# Minibinder variants against a DksA/TraR zinc finger protein

The target is a zinc finger DksA/TraR C4-type domain-containing protein from Myxococcaceae.

Target sequence: MSPFRSPLRAHDPMTSQARQMLQRRRDTLRLLLLHAPAPGALPVRQEREELDEVEAALARIEAGRFGTCEHCGGAVGRQRLRAVPEARHCLGCAAERRAALSVP

Starting binder sequence: MSFSERDREHLGILLEWLEMILRMSEDPEFARRLLEAFAENPRRFLDAFKEYGPEFTPEDFKRFIRRNFLPD

Co-folded model of the target and the binder:
Amino acid sequence: MSPFRSPLRAHDPMTSQARQMLQRRRDTLRLLLLHAPAPGALPVRQEREELDEVEAALARIEAGRFGTCEHCGGAVGRQRLRAVPEARHCLGCAAERRAALSVP
Amino acid sequence: MSFSERDREHLGILLEWLEMILRMSEDPEFARRLLEAFAENPRRFLDAFKEYGPEFTPEDFKRFIRRNFLPD
């Protein structure tokens, strides 16, 4: 059994749920950053980085790439996406990238 | 407060992950807010961790915690 996803993965219930959460978070972050001190101030760096990732995830949803690992092309886990819809990589690829960058 | 044996196993792992993101942040304000939120309602953290924990990288977990447990 191979469900075809081309016709509208963006309308899948999990994808719709993720889109709504990301849109709410995007709006919250945009409002927060609008009222923040000067752009680029250190206190808002994490919020700006999060906003960038949220907007990239929304773009992936609109492009039909939500849930596809950017490294291996495999599936990003369903539960992982429900918790962190910004995830770009499956857990295995994400772990490998982290190991390559950080050795105790 | 009473935890089942299964809850105790998950709690141990959760505490390891909380310690890890505390060290990663190196931000005293984040640490204060996290510890305060955890002390106020540890069951809420445990329930979320039981549902999603195996799916996180440490970076994912930190973002998840900041978003869902530490309001802006």

All structures and binding outcomes here are computed predictions, not measurements.

## The binder's helices 3 and 4

Q: Each variant is built on and compared with the reference, the best design so far, initially the starting binder. Binder Pro58, at the start of helix 4, rests against target Arg98. Which way does predicted affinity move with P58D?

A: Downward. The variant has no reliable placement on the target, so its contacts are unknown. Aspartate could in principle pair with arginine, but proline's rigid ring may matter more here.

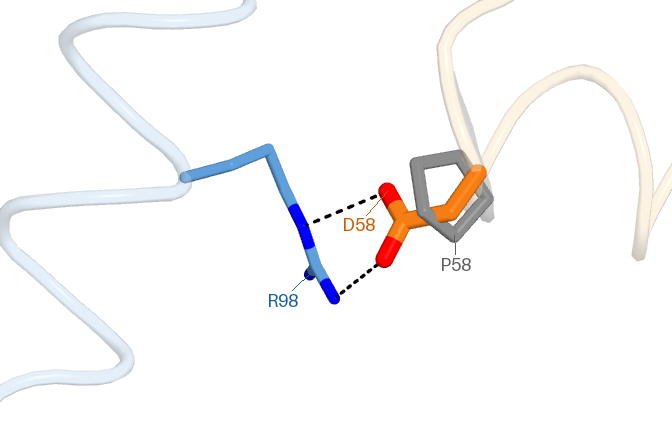
P58D beside target Arg98, with the old side chain in gray, the new one in orange and the target's residues in blue. Throughout, dashed lines are the polar contacts of just the one model drawn; the text counts only contacts that most of the models share.

Q: Binder Arg63 lies against target Glu53. Is the R63K version predicted to bind better than the reference?

A: No, it is predicted to be a poorer binder, and its position is uncertain. Lysine keeps the positive charge, so arginine's broad guanidinium group may be what suits this acidic patch.

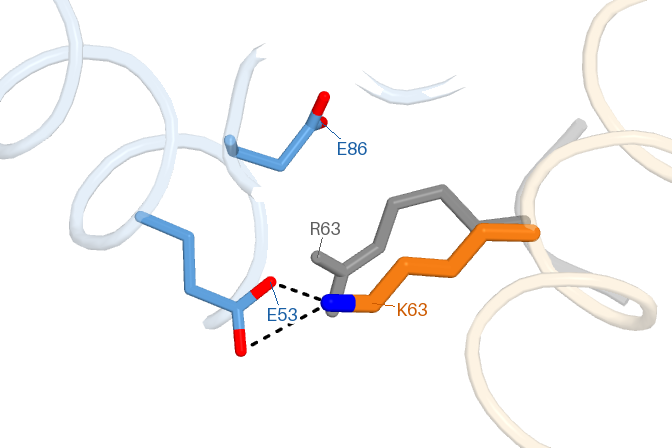
R63K with target Glu53 and Glu86.

Q: Binder Asp60 forms a salt bridge with target Arg80 and touches Val84. Does D60W give better predicted affinity than the reference has?

A: No, far poorer predicted affinity. No dependable complex emerges. Tryptophan removes the charge that pairs with Arg80 and probably crowds the site.

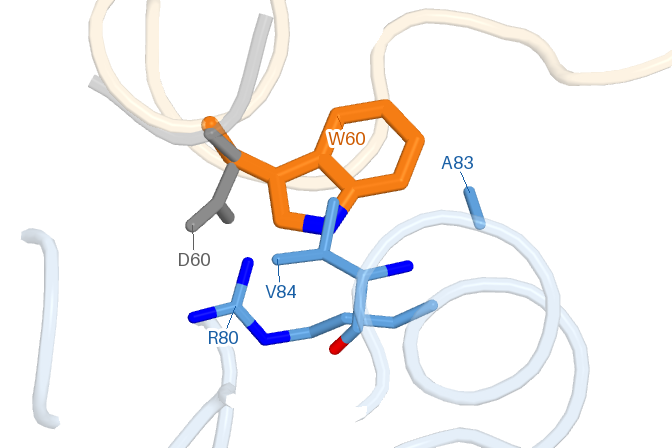
D60W overlaid on the reference pose, with target Arg80, Ala83 and Val84.

Q: Binder Glu51, in helix 3, has a backbone hydrogen bond with target Gln79. Does E51D build on or undermine the reference's predicted binding?

A: It undermines it, leaving the binding geometry unresolved. A backbone bond does not readily explain why a shorter side chain of the same charge fares worse.

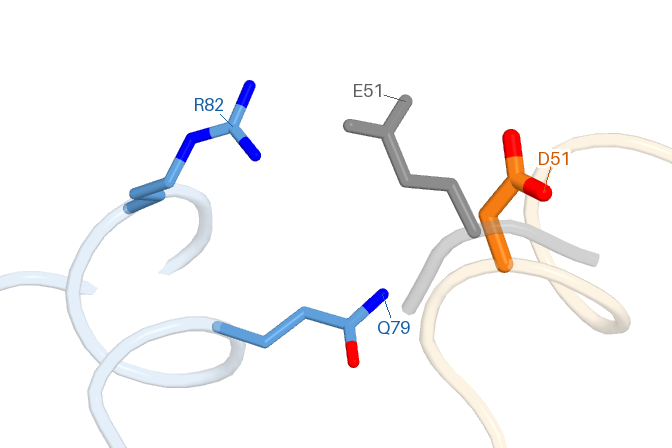
E51D with target Gln79 and Arg82.

Q: Binder Arg66, in helix 4, leans on target Gln46 and hydrogen-bonds to it. How does R66Y stack up against the reference on predicted binding?

A: Behind it. There are no trustworthy new contacts to inspect, but tyrosine's long, rigid ring system may place its polar group poorly for this site.

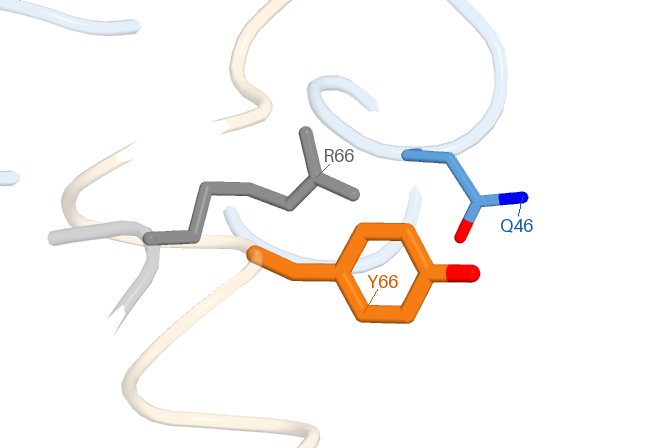
R66Y with target Gln46.

## Around target Arg80, and the binder's C-terminal end

Q: Binder Glu55, in helix 3, touches target Gln79 and Arg80, with a backbone hydrogen bond to the latter. Binder Asp60 pairs with that arginine and meets target Val84. How does E55A+D60E rate as a change to predicted binding?

A: Harmful, most likely. The modelled arrangement is uncertain, and this variant alone cannot separate the two mutations.

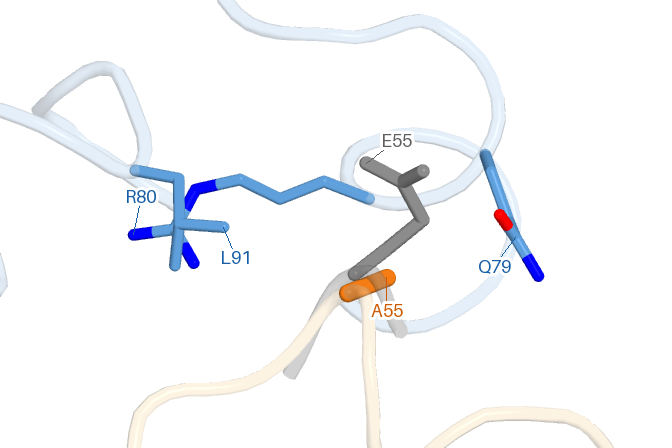
E55A with target Gln79, Arg80 and Leu91.

Q: D60E alone lengthens the binder's acidic side chain beside target Arg80 and Val84. In which direction does predicted affinity move?

A: Downward, with no clear docking position. The charge is unchanged, so the salt bridge may depend on aspartate's shorter reach. This mutation could be enough to explain the previous result.

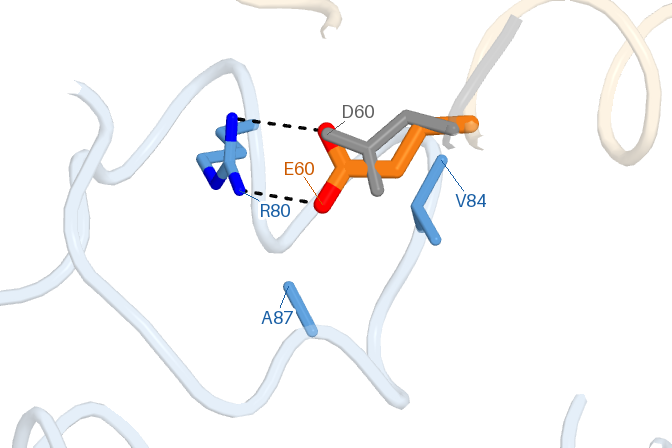
D60E with target Arg80, Val84 and Ala87.

Q: Binder Glu55 sits against target Gln79 and Arg80, while the binder's terminal Asp72 forms a salt bridge with target Arg25 and touches Leu32. Is E55A+D72Q expected to be a better binder than the reference?

A: Yes, it is predicted to be better, and it becomes the reference. Ala55 keeps the packing and the backbone hydrogen bond to Arg80, suggesting that the glutamate's charge is dispensable. Gln72 only grazes target Arg25, Leu32 and Glu47, while binder Arg63 gains packing and a salt bridge with target Glu86. Neither mutation can be credited separately.

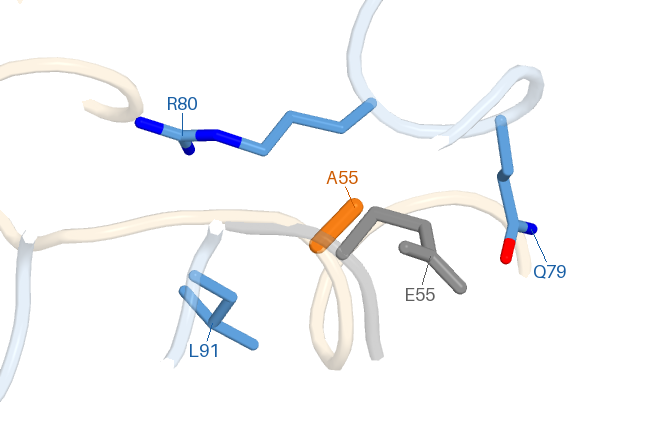
E55A, from E55A+D72Q, with target Gln79, Arg80 and Leu91.

Q: Binder Ala55 now contacts target Gln79 and Arg80, whereas binder Phe69, in helix 4, has no consistent partner on the target. Does A55S+F69L improve on the reference's predicted affinity?

A: No, predicted affinity is poorer, and the complex is ill defined. Serine favors helices less than alanine, and Phe69 might support the binder's own fold, so either mutation could be responsible.

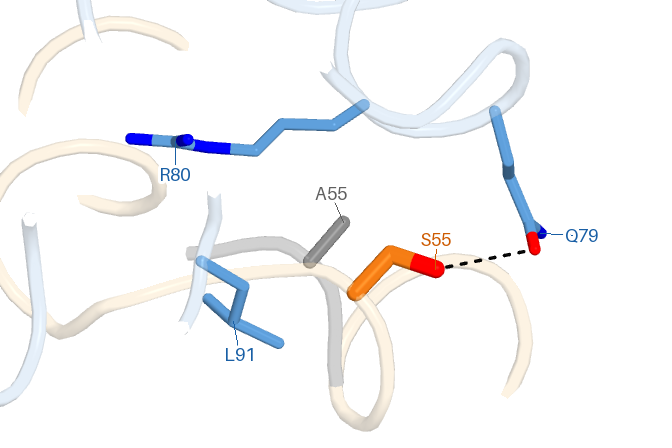
A55S with target Gln79, Arg80 and Leu91.

## The binder's loops

Q: Binder Thr57, in the loop before helix 4, only brushes target Arg80, Leu91 and Ala94. Does T57W add to or undermine the reference's modelled binding?

A: It undermines it severely. The variant finds no convincing seat on the target. A lightly touching residue need not have spare room around it, and tryptophan may be too large for this turn.

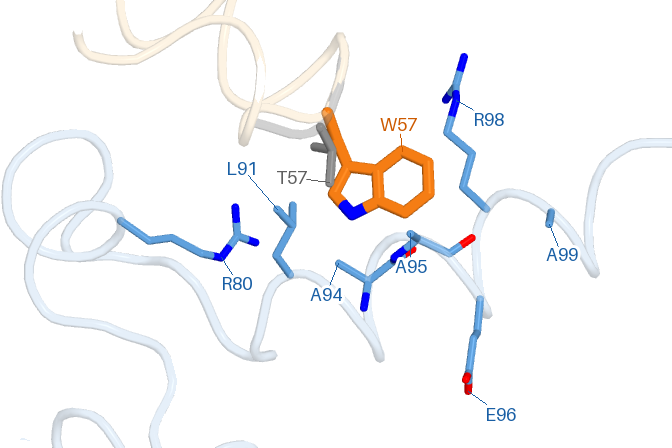
T57W overlaid on the reference pose, with target residues including Arg80, Leu91, Ala94 and Arg98.

Q: Binder Asp27, in another loop, makes glancing contact with target Leu42, Pro43 and Gln46. Where does D27F stand against the reference on predicted binding?

A: Far behind it, with no reliable placement. Such faint contacts do not explain so large a loss, though a small polar residue may help shape the loop.

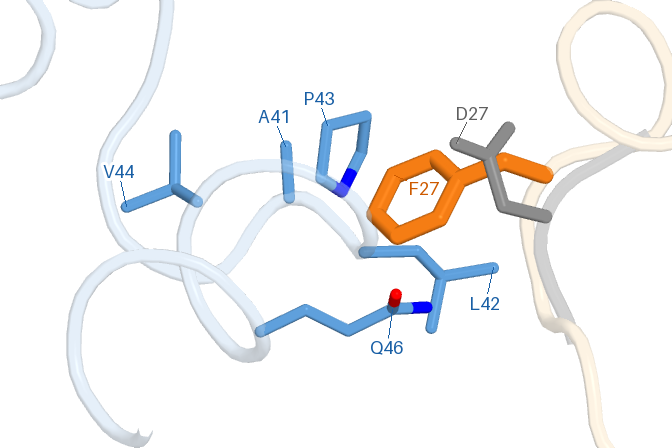
D27F overlaid on the reference pose, with target Ala41, Leu42, Pro43, Val44 and Gln46.

## The contact face of helix 4

Q: Binder Asp60 pairs with target Arg80 and touches Val84. In this reference, binder Arg66 has a salt bridge to target Glu47 as well as its Gln46 contacts. How would you rate D60S+R66H for predicted binding?

A: Very harmful, most likely. The new contacts cannot be read with confidence. Both mutations replace a salt-bridging residue, and this result alone does not say which is costly.

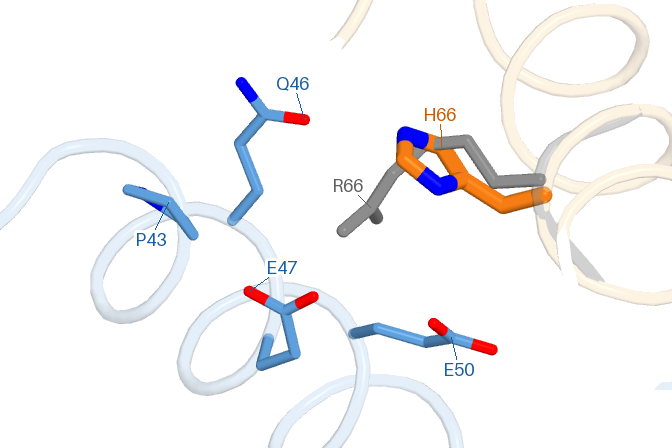
R66H, from D60S+R66H, overlaid on the reference pose with target Pro43, Gln46, Glu47 and Glu50.

Q: Binder Phe64 presses against target Ala83. Where does F64S take the predicted affinity?

A: Downward. The bound position is uncertain, but small, polar serine probably cannot replace the ring's hydrophobic cover over Ala83.

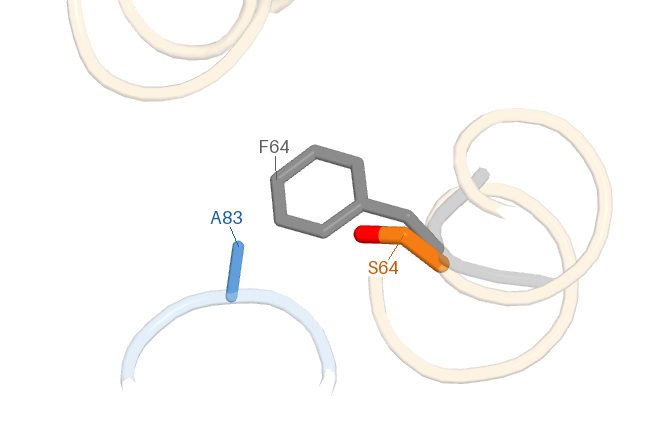
F64S with target Ala83.

Q: Binder Arg67 lies along target Met21 and forms salt bridges with Glu50 and Glu86, although it also sits near the positive charge of target Arg25. Is the R67L version predicted to bind better than the reference?

A: No, it is a far poorer binder in the prediction, with no settled orientation. Leucine would relieve the repulsion from Arg25, but losing the salt bridges probably costs much more.

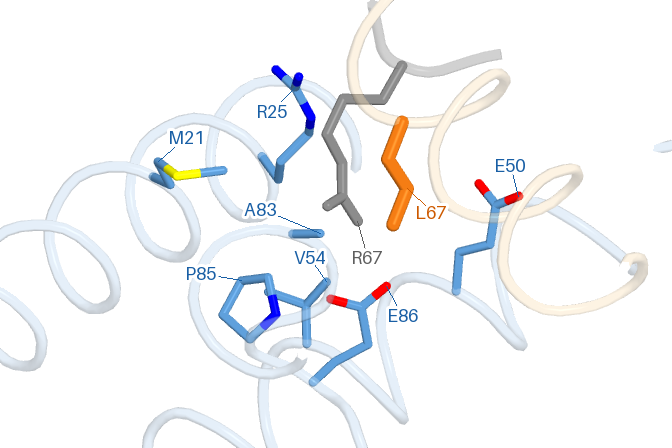
R67L with target residues including Met21, Arg25, Glu50 and Glu86.

Q: Binder Arg63 now nestles among target Glu50, Glu53 and Glu86, forming a salt bridge with Glu86. Does R63E give better computed affinity than the reference has?

A: No, much poorer computed affinity. No credible complex is obtained. Reversing the charge likely turns attraction to these glutamates into repulsion, a harsher change than the earlier lysine.

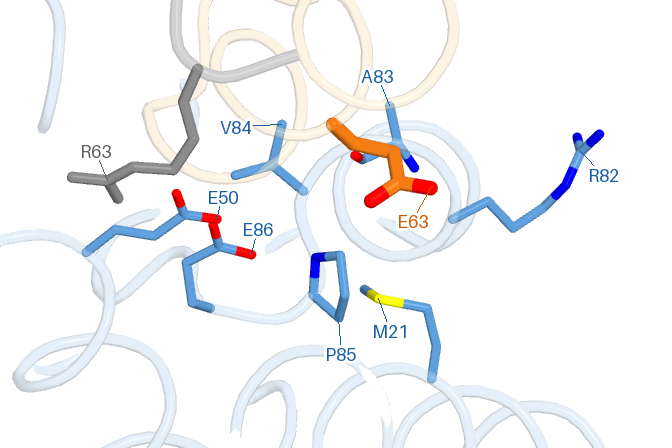
R63E overlaid on the reference pose, with target residues including Glu50, Val84 and Glu86.

Q: Binder Arg66 touches and hydrogen-bonds to target Gln46 and pairs with Glu47. Does R66H alone build on or undermine the reference's predicted binding?

A: It builds on it by a large margin, and this variant becomes the reference. His66 rests against target Gln46 and Glu47 and hydrogen-bonds to Glu47 and Glu50. Binder Glu26 gains a backbone hydrogen bond with target Arg45, while target Gln46 gains a hydrogen bond with binder Asp27 and packing from binder Phe30. Binder Ala55, Pro58 and Asp60 lose their packing against target Arg80, Arg98 and Val84, respectively.

A compact polar ring may fit here better than arginine or tyrosine. The result also points to D60S as the damaging part of D60S+R66H.

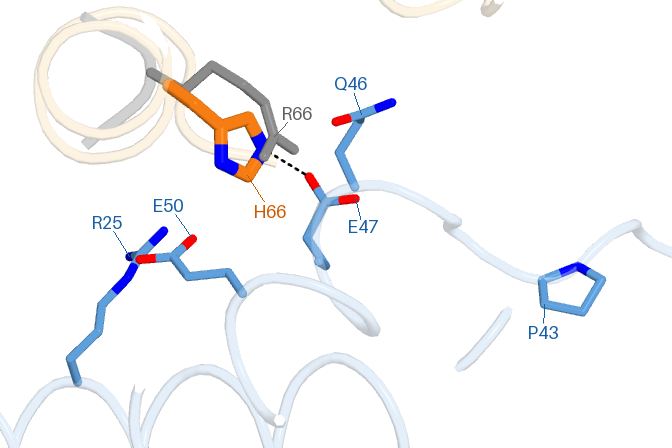
R66H with target Arg25, Pro43, Gln46, Glu47 and Glu50.

## The turn between helices 3 and 4

Q: Binder Phe56 lies across target Arg80, Ala83 and Val84. How does F56L compare with the reference on predicted binding?

A: Ahead of it, so the mutation is kept. Leu56 still meets Arg80 and Ala83, but not Val84. Binder Ala55 and Pro58 regain their packing against target Arg80 and Arg98, and binder Thr57 settles against target Ala94. In exchange, binder Glu26 loses its backbone bond with target Arg45, binder Arg33 its salt bridge with target Glu47, and binder Arg63 its contact with target Val84. The smaller hydrophobic side chain may let the turn sit more snugly.

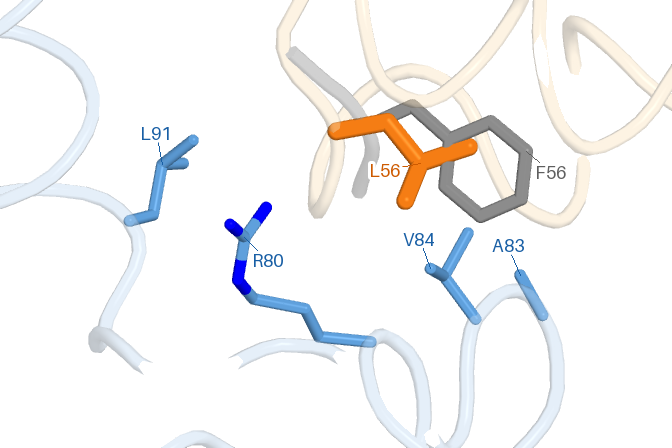
F56L with target Arg80, Ala83, Val84 and Leu91.

## The whole interface

The best design overall carries E55A+F56L+R66H+D72Q. It is predicted to bind far better than the starting binder, and its interface is modelled with confidence.

Final binder sequence: MSFSERDREHLGILLEWLEMILRMSEDPEFARRLLEAFAENPRRFLDAFKEYGPALTPEDFKRFIHRNFLPQ

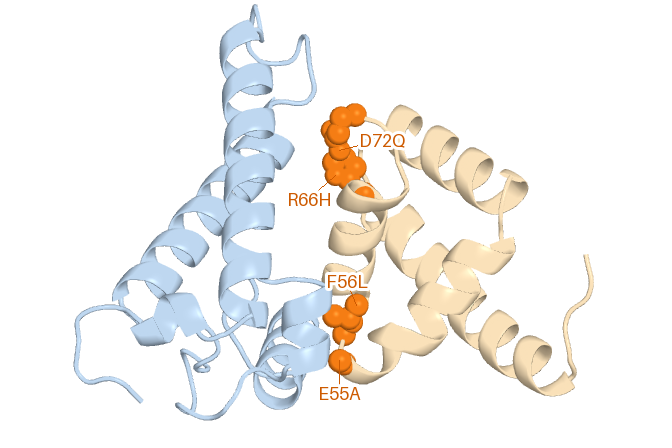
The final complex, with the target in pale blue, the binder in pale orange and the side chains that differ from the start as orange spheres.

The predictions favor a binder whose helix 4 complements the target's charges. Binder Asp60 pairs with target Arg80, binder Arg63 with target Glu86, and binder Arg67 with target Glu50 and Glu86. Shape seems to count alongside charge, since even glutamate at 60 and lysine at 63 fall behind. Binder Glu59 also pairs with target Arg98, though no variant tests it. Histidine is the preferred residue of those tried at binder position 66, but it is not among the final model's steady contacts, so the reason remains tentative.

They also favor hydrophobic cover over target Ala83, supplied by binder Tyr52, Leu56 and Phe64, and modest side chains around the binder's turn: alanine at 55 (favored together with Gln72), leucine at 56, threonine at 57 and proline at 58.

On these predictions, the binder changes to avoid are bulky aromatics at 27, 57 and 60, tyrosine at 66, serine at 64, a shorter acid at 51, and removing or reversing the charges at 60, 63 and 67.